The target was a DUF386 domain-containing protein from Paenibacillus, and its site was a patch of helices, strands and loops that mixed charged and nonpolar side chains.

Target sequence: MILGDIRNLDQEKHLYPSAVRRGLEYIMLHQLEDAPPGKYELESEEMFAIVQEYTTMPICGQQYESHYSYIDIQYLVSGMERIGWKRYDESLKISVNRLCEDDIQFYEDGFSLSETDKLSGKESWQREGSDLIMEPGLFAVFFPTDLHRPCGHVHRESRIRKIVIKIHRSLFMI

Starting nanobody: DVQLQASGGGSVQAGGSLRLSCVASQNLSNFVSMGWYRQVPGSQRERVALIAGGSTYYAGSVEGRFTISRDNAKNSIYLQMNNLKPEDSAVYYCRALYYELYWGQGTQVTVSS

Structure prediction before any mutation:
């Protein structure tokens, strides 16, 4: 997971994978901050943007999700959003697997433990995640091993506008 | 709570120059982006120039002729417009992105043949 600020892009862009740098630059080059909600092709089918607008909700009403084929850049244009973040772990219980159809997998808030692990108390520290407080200009990069839970409000409901850049994993090959 | 005051518009002959100024009510470093937009009657506003992420971006129709710049000490952004053409005639607006989009009042630029 990468958490950054577009204000620092010129100073920091050489530290990012090339595909992430290009995706961030396309926000300005394609004027995506001004674009109507919708899908926008950036590099054929391997890189595209989704411009979204919605009202945030209590984060407990959202499930963690992950992607396999595409890496997300989530960039906030306006409003405030809480995004839950958690590292993938084999003990996580999958609630819905739509990777073939929609490149998305959902997880339950609980955990799946073997009887041995329950007896050892092994789970208690592995269930905690972190919350990312997104403000305009901040971006987060989620790899396949980064679970995220978007749409959360920070203090109260906020109307948000964000850009999700989908980057096919093949663009990260050396 | 961001106020933007644009100035420097006026009339000029083709090939002439103008410099637009926009004064912000707060520190420019707080803004995600700052730019100039223009609008002719009956059209949508179009982006002319942008400062974002330490870089500058221009519309193809003005590249090489217009320069956006900033002065942090004066909380000001500028648009230097050189080699002006009649098609550059429009109302020019400065814009800043902070928690929301903020717009200045327009300043008229008129370029005569």
């Amino acid at each position: 997971m990468i958490l950054g600020d577009i204000r620092n892009l010129d100073q920091e862009k050489h530290l990012y994978p090339s595909a992430v740098r290009r995706g961030l630059e396309y926000i300005m080059l394609h004027q995506l901050e001004d674009a109507p909600p919708g899908k926008y092709e950036l590099e054929s089918e391997e890189m595209f943007a989704i411009v979204q607008e919605y009202t945030t909700m209590p984060i407990c009403g959202q499930q963690y999700e992950s992607h396999y084929s595409y890496i997300d850049i989530q960039y906030l244009v306006s409003g405030m959003e809480r995004i839950g973040w958690k590292r993938y772990d084999e003990s996580l219980k999958i609630s819905v697997n739509r990777l073939c159809e929609d490149d998305i997998q959902f997880y339950e808030d609980g955990f799946s433990l073997s009887e041995t692990d329950k007896l050892s108390g092994k789970e208690s520290w592995q269930r905690e995640g972190s919350d990312l407080i997104m403000e305009p200009g901040l971006f987060a990069v989620f790899f396949p091993t980064d679970l995220h839970r978007p749409c959360g409000h920070v203090h109260r409901e906020s109307r948000i506008r964000k850009i999700v850049i989908k980057i096919h994993r093949s663009l990260f090959m050396i | 709570d961001v106020q933007l005051q644009a100035s420097g518009g006026g009339s000029v002959q083709a090939g002439g120059s103008l410099r637009l100024s926009c004064v912000a009510s707060q520190n420019l470093s707080n803004f995600v982006s700052m730019g100039w937009y223009r609008q002719v009657p009956g059209s949508q506003r179009e982006r002319v120039a942008l400062i974002a992420g330490g870089s500058t971006y221009y519309a193809g129709s003005v590249e090489g002729r217009f320069t956006i710049s900033r002065d942090n000490a004066k909380n000001s952004i500028y648009l230097q417009m050189n080699n002006l053409k009649p098609e550059d005639s429009a109302v020019y607006y400065c814009r800043a992105l902070y928690y929301e989009l903020y717009w200045g009042q327009g300043t008229q630029v008129t370029v005569s043949s």

All structures and binding outcomes described here were computed, and none was measured. Residues are numbered sequentially along each chain, without an antibody numbering scheme.

At the start, the nanobody's CDR1 lay against target R7, P136 and G137, CDR2 met target D10, M28 and L29, and CDR3 reached target D34 and P136. The framework also took part, with Y37 hydrogen-bonding to target D34 and R47 to the backbone of target M28. Each mutation was made in the nanobody, on the best design so far.

N30S changed a CDR1 asparagine whose backbone hydrogen-bonded to target R7. The mutant was predicted to bind about as well as the start and was not kept. Serine only grazed R7, while binder L97 settled against target V77 and binder Y99 gained a backbone hydrogen bond with target G79, possibly offsetting the loss.

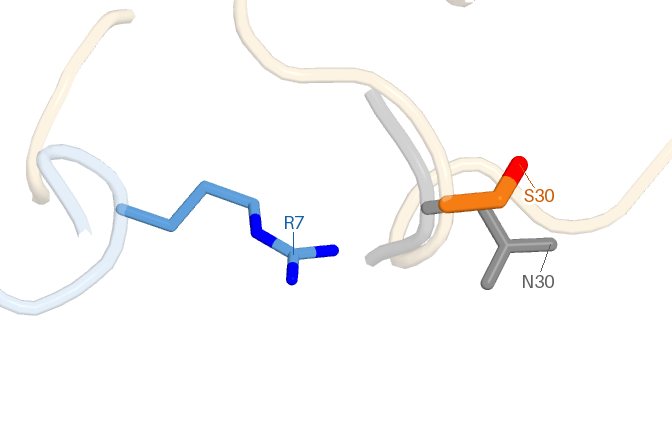
N30S beside target R7, with the old side chain gray, the new one orange and target residues blue. Here and below, any dashes link polar atoms that lie close in one sampled model; a bond that most other predictions lack is treated as absent in the text.

S55K replaced a CDR2 serine that brushed target D10 and K13. This mutant was predicted to bind worse. Lysine made only glancing contact with target D10 and E25, so it may have brought positive charge near target K13 without a salt bridge in return.

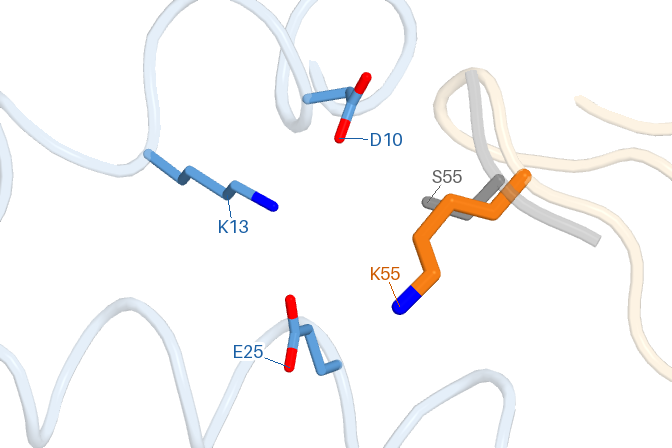
S55K with target D10, K13 and E25.

Y57F removed the hydroxyl from a CDR2 tyrosine that rested on target M28 and L29. The nanobody was predicted to bind far worse and could not be placed reliably. That suggested a role for the hydroxyl, although the tyrosine's contacts did not reveal one.

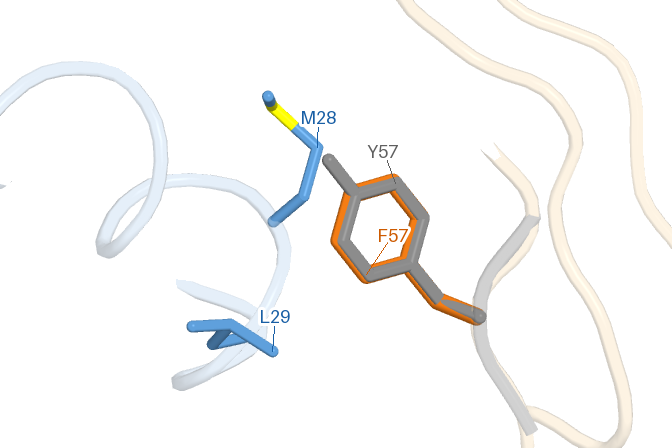
Y57F with target M28 and L29.

Y57V exchanged the same ring over target M28 and L29 for a short, branched side chain. It too was predicted to bind far worse than the start. No dependable complex emerged, and valine probably could not span the surface that tyrosine had covered.

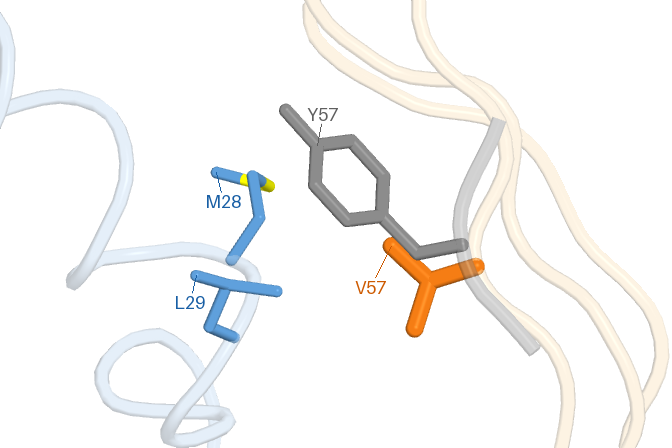
Y57V with target M28 and L29.

G53P altered the CDR2 glycine whose backbone hydrogen-bonded to that of target D10. The mutant was predicted to bind far worse, with its position uncertain. Proline lacks an amide hydrogen and restricts the backbone, either of which could have disrupted that pairing.

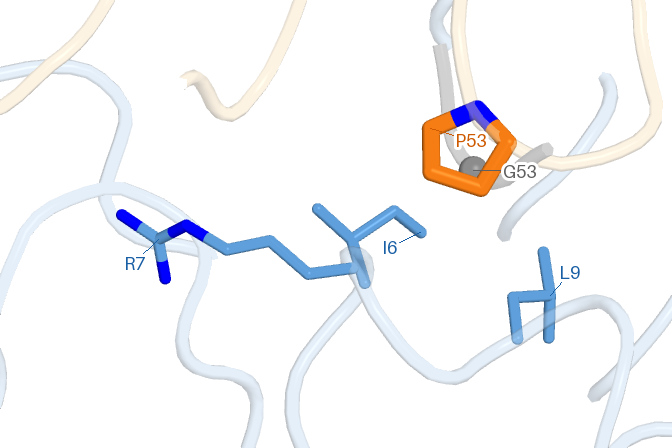
G53P near target I6, R7 and L9.

F31L replaced a CDR1 phenylalanine that scarcely reached target R7. Despite that marginal contact, the mutant was predicted to bind far worse and had no reliable placement. The contacts did not explain this, though the ring may have supported the loop's shape.

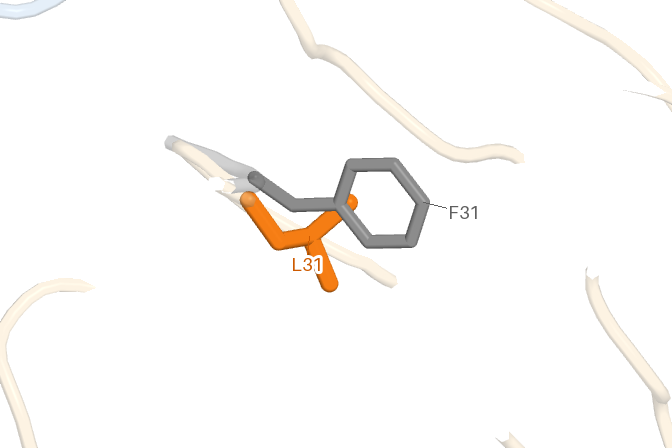
F31L, with no target residue close enough to show.

V32A trimmed a CDR1 valine nestled against target R7, P136 and G137. The resulting nanobody was predicted to bind far worse. It found no clear orientation, plausibly because alanine left that space underfilled.

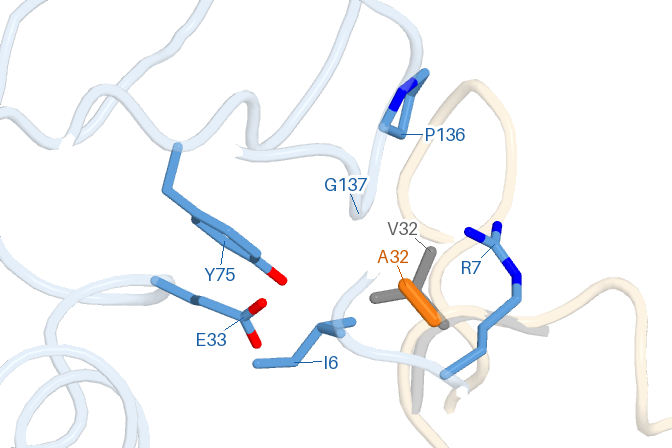
V32A among target residues including R7, P136 and G137.

N30D put a negative charge at the position whose backbone bonded to target R7. Predicted binding was essentially unchanged, so the start remained the best design so far. The bond survived and binder Y99 gained a backbone hydrogen bond with target G79, but aspartate formed no salt bridge to R7.

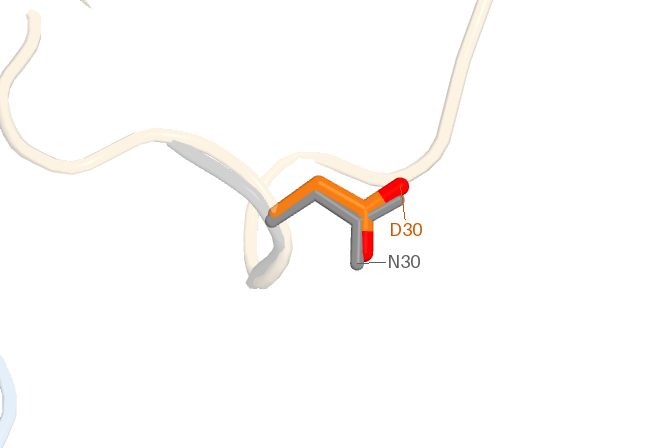
N30D, with no target residue within drawing distance.

L101F enlarged a CDR3 leucine that had no consistent contact with the target. This mutant was predicted to bind better and became the best design so far. The new ring and binder L97 both lay against target V77, binder Y99 paired with the backbone of target G79, and binder R95 added a salt bridge to target E33. Binder N30 lost its bond to target R7. The larger side chain probably reached nonpolar surface that leucine had missed, helping to seat CDR3.

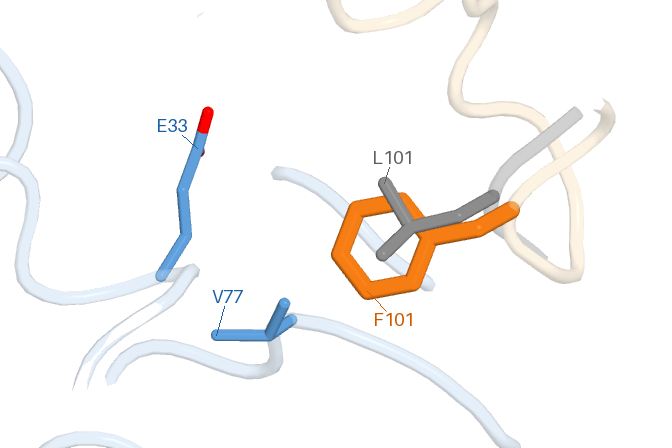
L101F with target E33 and V77.

With L101F carried forward, G54R changed a CDR2 glycine that skimmed target R7 and D10. It was predicted to bind worse. Arginine leaned on target Q11, but binder L50 left target M28 and binder G53 lost its bond to target D10. Adding a side chain seemed to have displaced the loop.

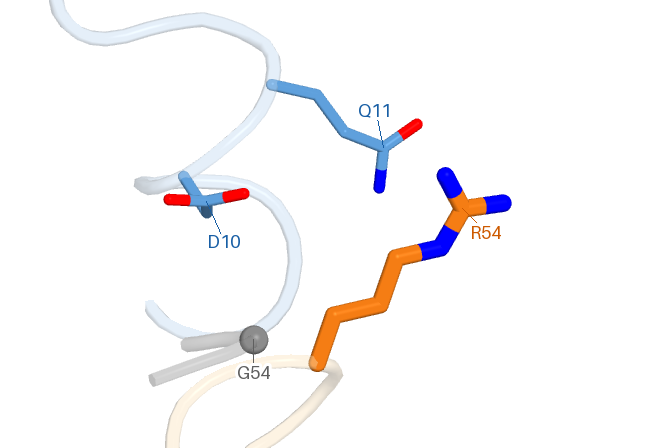
G54R with target D10 and Q11.

G53A added a methyl group to the glycine paired with the backbone of target D10. The mutant was predicted to bind about equally well and was set aside. Alanine kept the bond and fitted against target L9 and M28, suggesting room for a small side chain but little benefit from it.

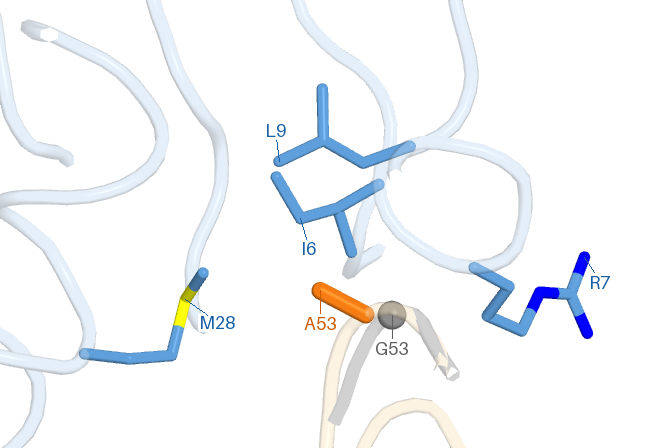
G53A with target I6, R7, L9 and M28.

Y98H swapped a CDR3 tyrosine in faint contact with target P136. Predicted binding held level, and the mutation was not retained. Histidine touched P136 just as lightly, so neither ring appeared to contribute much.

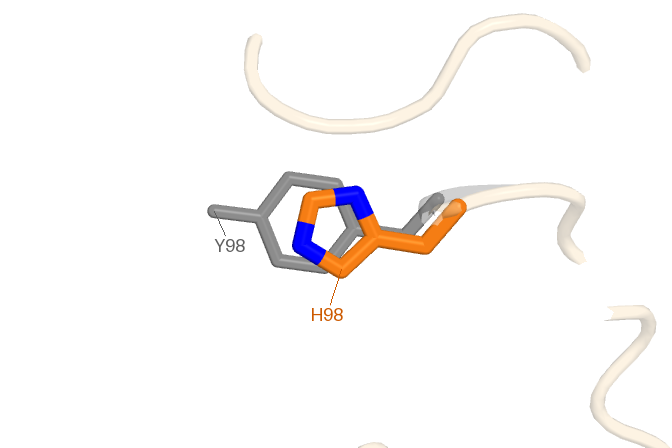
Y98H, with no target residue near enough to draw.

N30D was then tried alongside L101F, where the asparagine only grazed target R7. The prediction was about the same as for L101F alone, which stayed the best design so far. Aspartate likewise only grazed R7, and binder R95 lost its salt bridge to target E33, apparently at little cost.

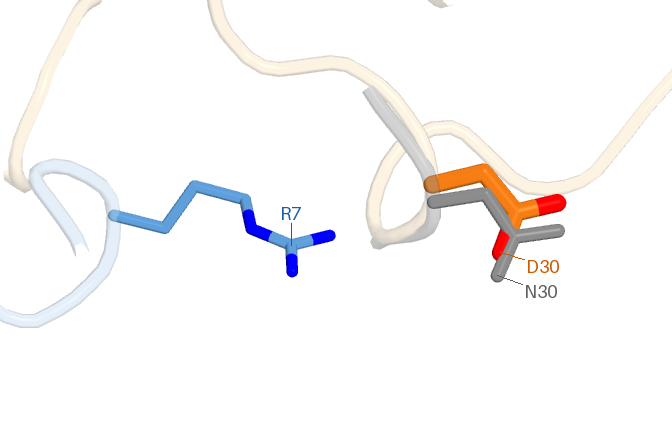
N30D beside target R7.

Y57I put a branched aliphatic side chain in place of the tyrosine covering target M28 and L29. The mutant was predicted to bind far worse and gave no trustworthy complex. Together with phenylalanine and valine, this implied that nonpolar bulk alone could not replace tyrosine.

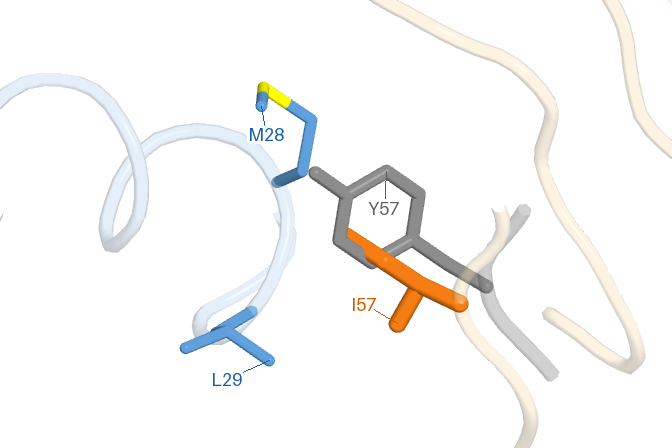
Y57I with target M28 and L29.

R95Y replaced the CDR3 arginine that formed salt bridges with target E33 and D34. Without it, the nanobody was predicted to bind far worse, and its placement became uncertain. The likely cause was the loss of positive charge facing this acidic patch, though the ring may also have fitted poorly.

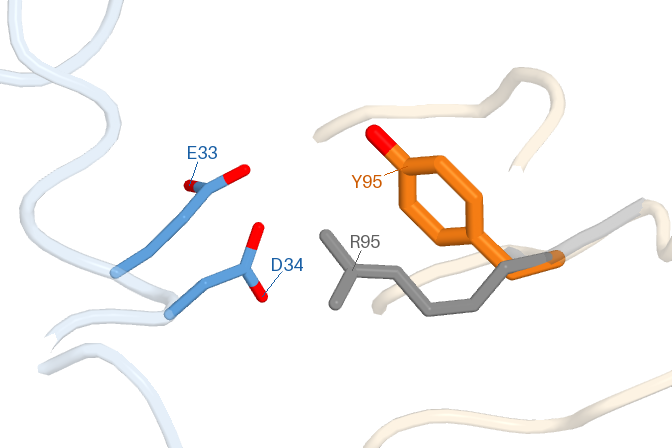
R95Y laid onto the earlier design's pose, with target E33 and D34.

G53D introduced a carboxylate at the glycine bonded to the backbone of target D10. This mutant was predicted to bind far worse, with no settled arrangement on the target. Since alanine had fitted, aspartate was probably too large, or its charge unsuited to a spot beside target L9, M28 and the acidic D10.

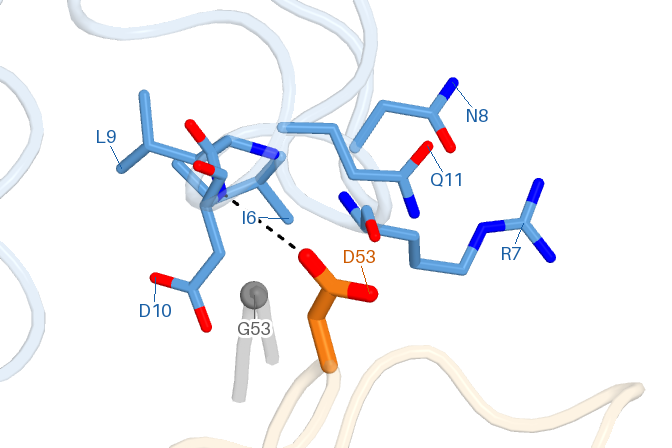
G53D along target residues I6 to Q11.

G54T placed a branched, polar residue at the glycine lightly touching target R7 and D10. The nanobody was predicted to bind worse. Threonine and binder S55 both hydrogen-bonded to target D10, but binder G53, L50 and R95 lost their respective contacts with target D10, M28 and E33. As with arginine, the new contacts apparently did not repay the disturbance to CDR2.

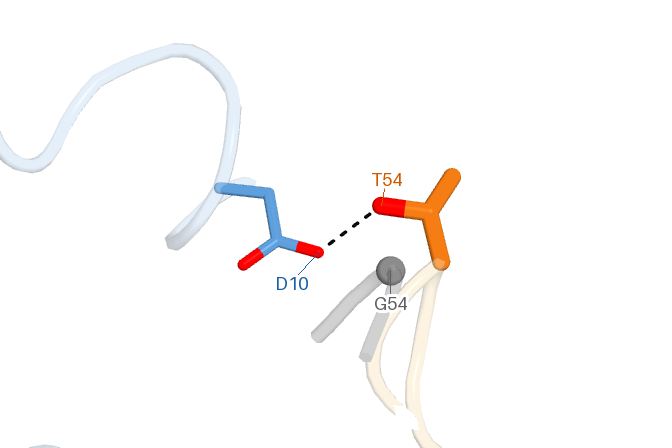
G54T beside target D10.

L97Q gave a polar amide to a CDR3 position where leucine lay against target V77. The mutant was predicted to bind far better and was kept. Glutamine hydrogen-bonded to the backbone of V77, and the salt bridge to target E33 passed from binder R95 to binder R47. With binder F101 still covering V77, glutamine probably helped by satisfying a backbone group that leucine could not.

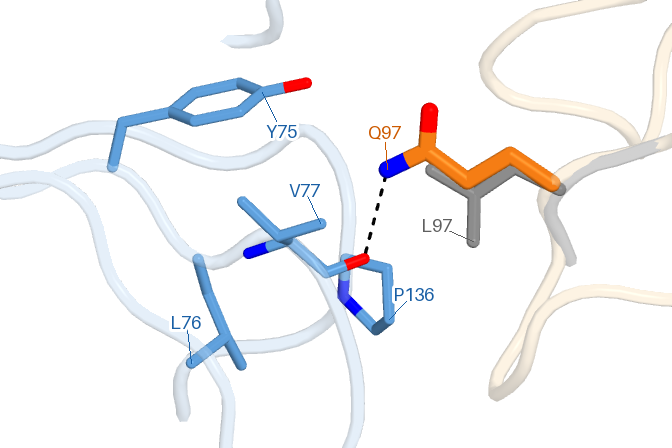
L97Q with target Y75, L76, V77 and P136.

The best design overall, L97Q+L101F, was predicted to bind far better than the start, with a confidently modelled interface.

Final sequence: DVQLQASGGGSVQAGGSLRLSCVASQNLSNFVSMGWYRQVPGSQRERVALIAGGSTYYAGSVEGRFTISRDNAKNSIYLQMNNLKPEDSAVYYCRAQYYEFYWGQGTQVTVSS

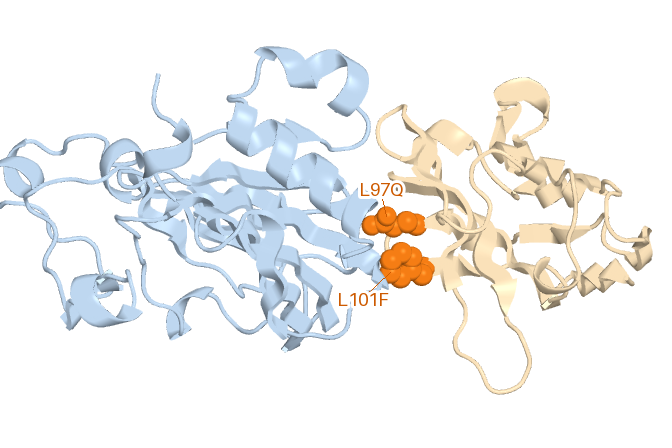
The final complex, with the target pale blue, the nanobody pale orange and the side chains of L97Q+L101F as orange spheres.

The predictions favored a binder that met target V77 with both an aromatic ring at position 101 and a hydrogen-bonding amide at 97, although L97Q was tested only with F101 present. They also favored arginine at 95 facing target D34, tyrosine at 57 over target M28 and L29, and valine at 32 against target P136 and G137. Binder Y37, R47, L50, A52 and Y99 contributed contacts too, but were never varied.

In CDR2, the predictions favored glycine or alanine at 53 and glycine at 54, which preserved the backbone pairing with target D10. They weighed against proline or aspartate at 53, arginine or threonine at 54, lysine at 55 and leucine in place of binder F31, and were indifferent to the changes tried at 30 and 98. New contacts that came at the expense of CDR2's hold on target D10 and M28 were predicted to be a poor trade.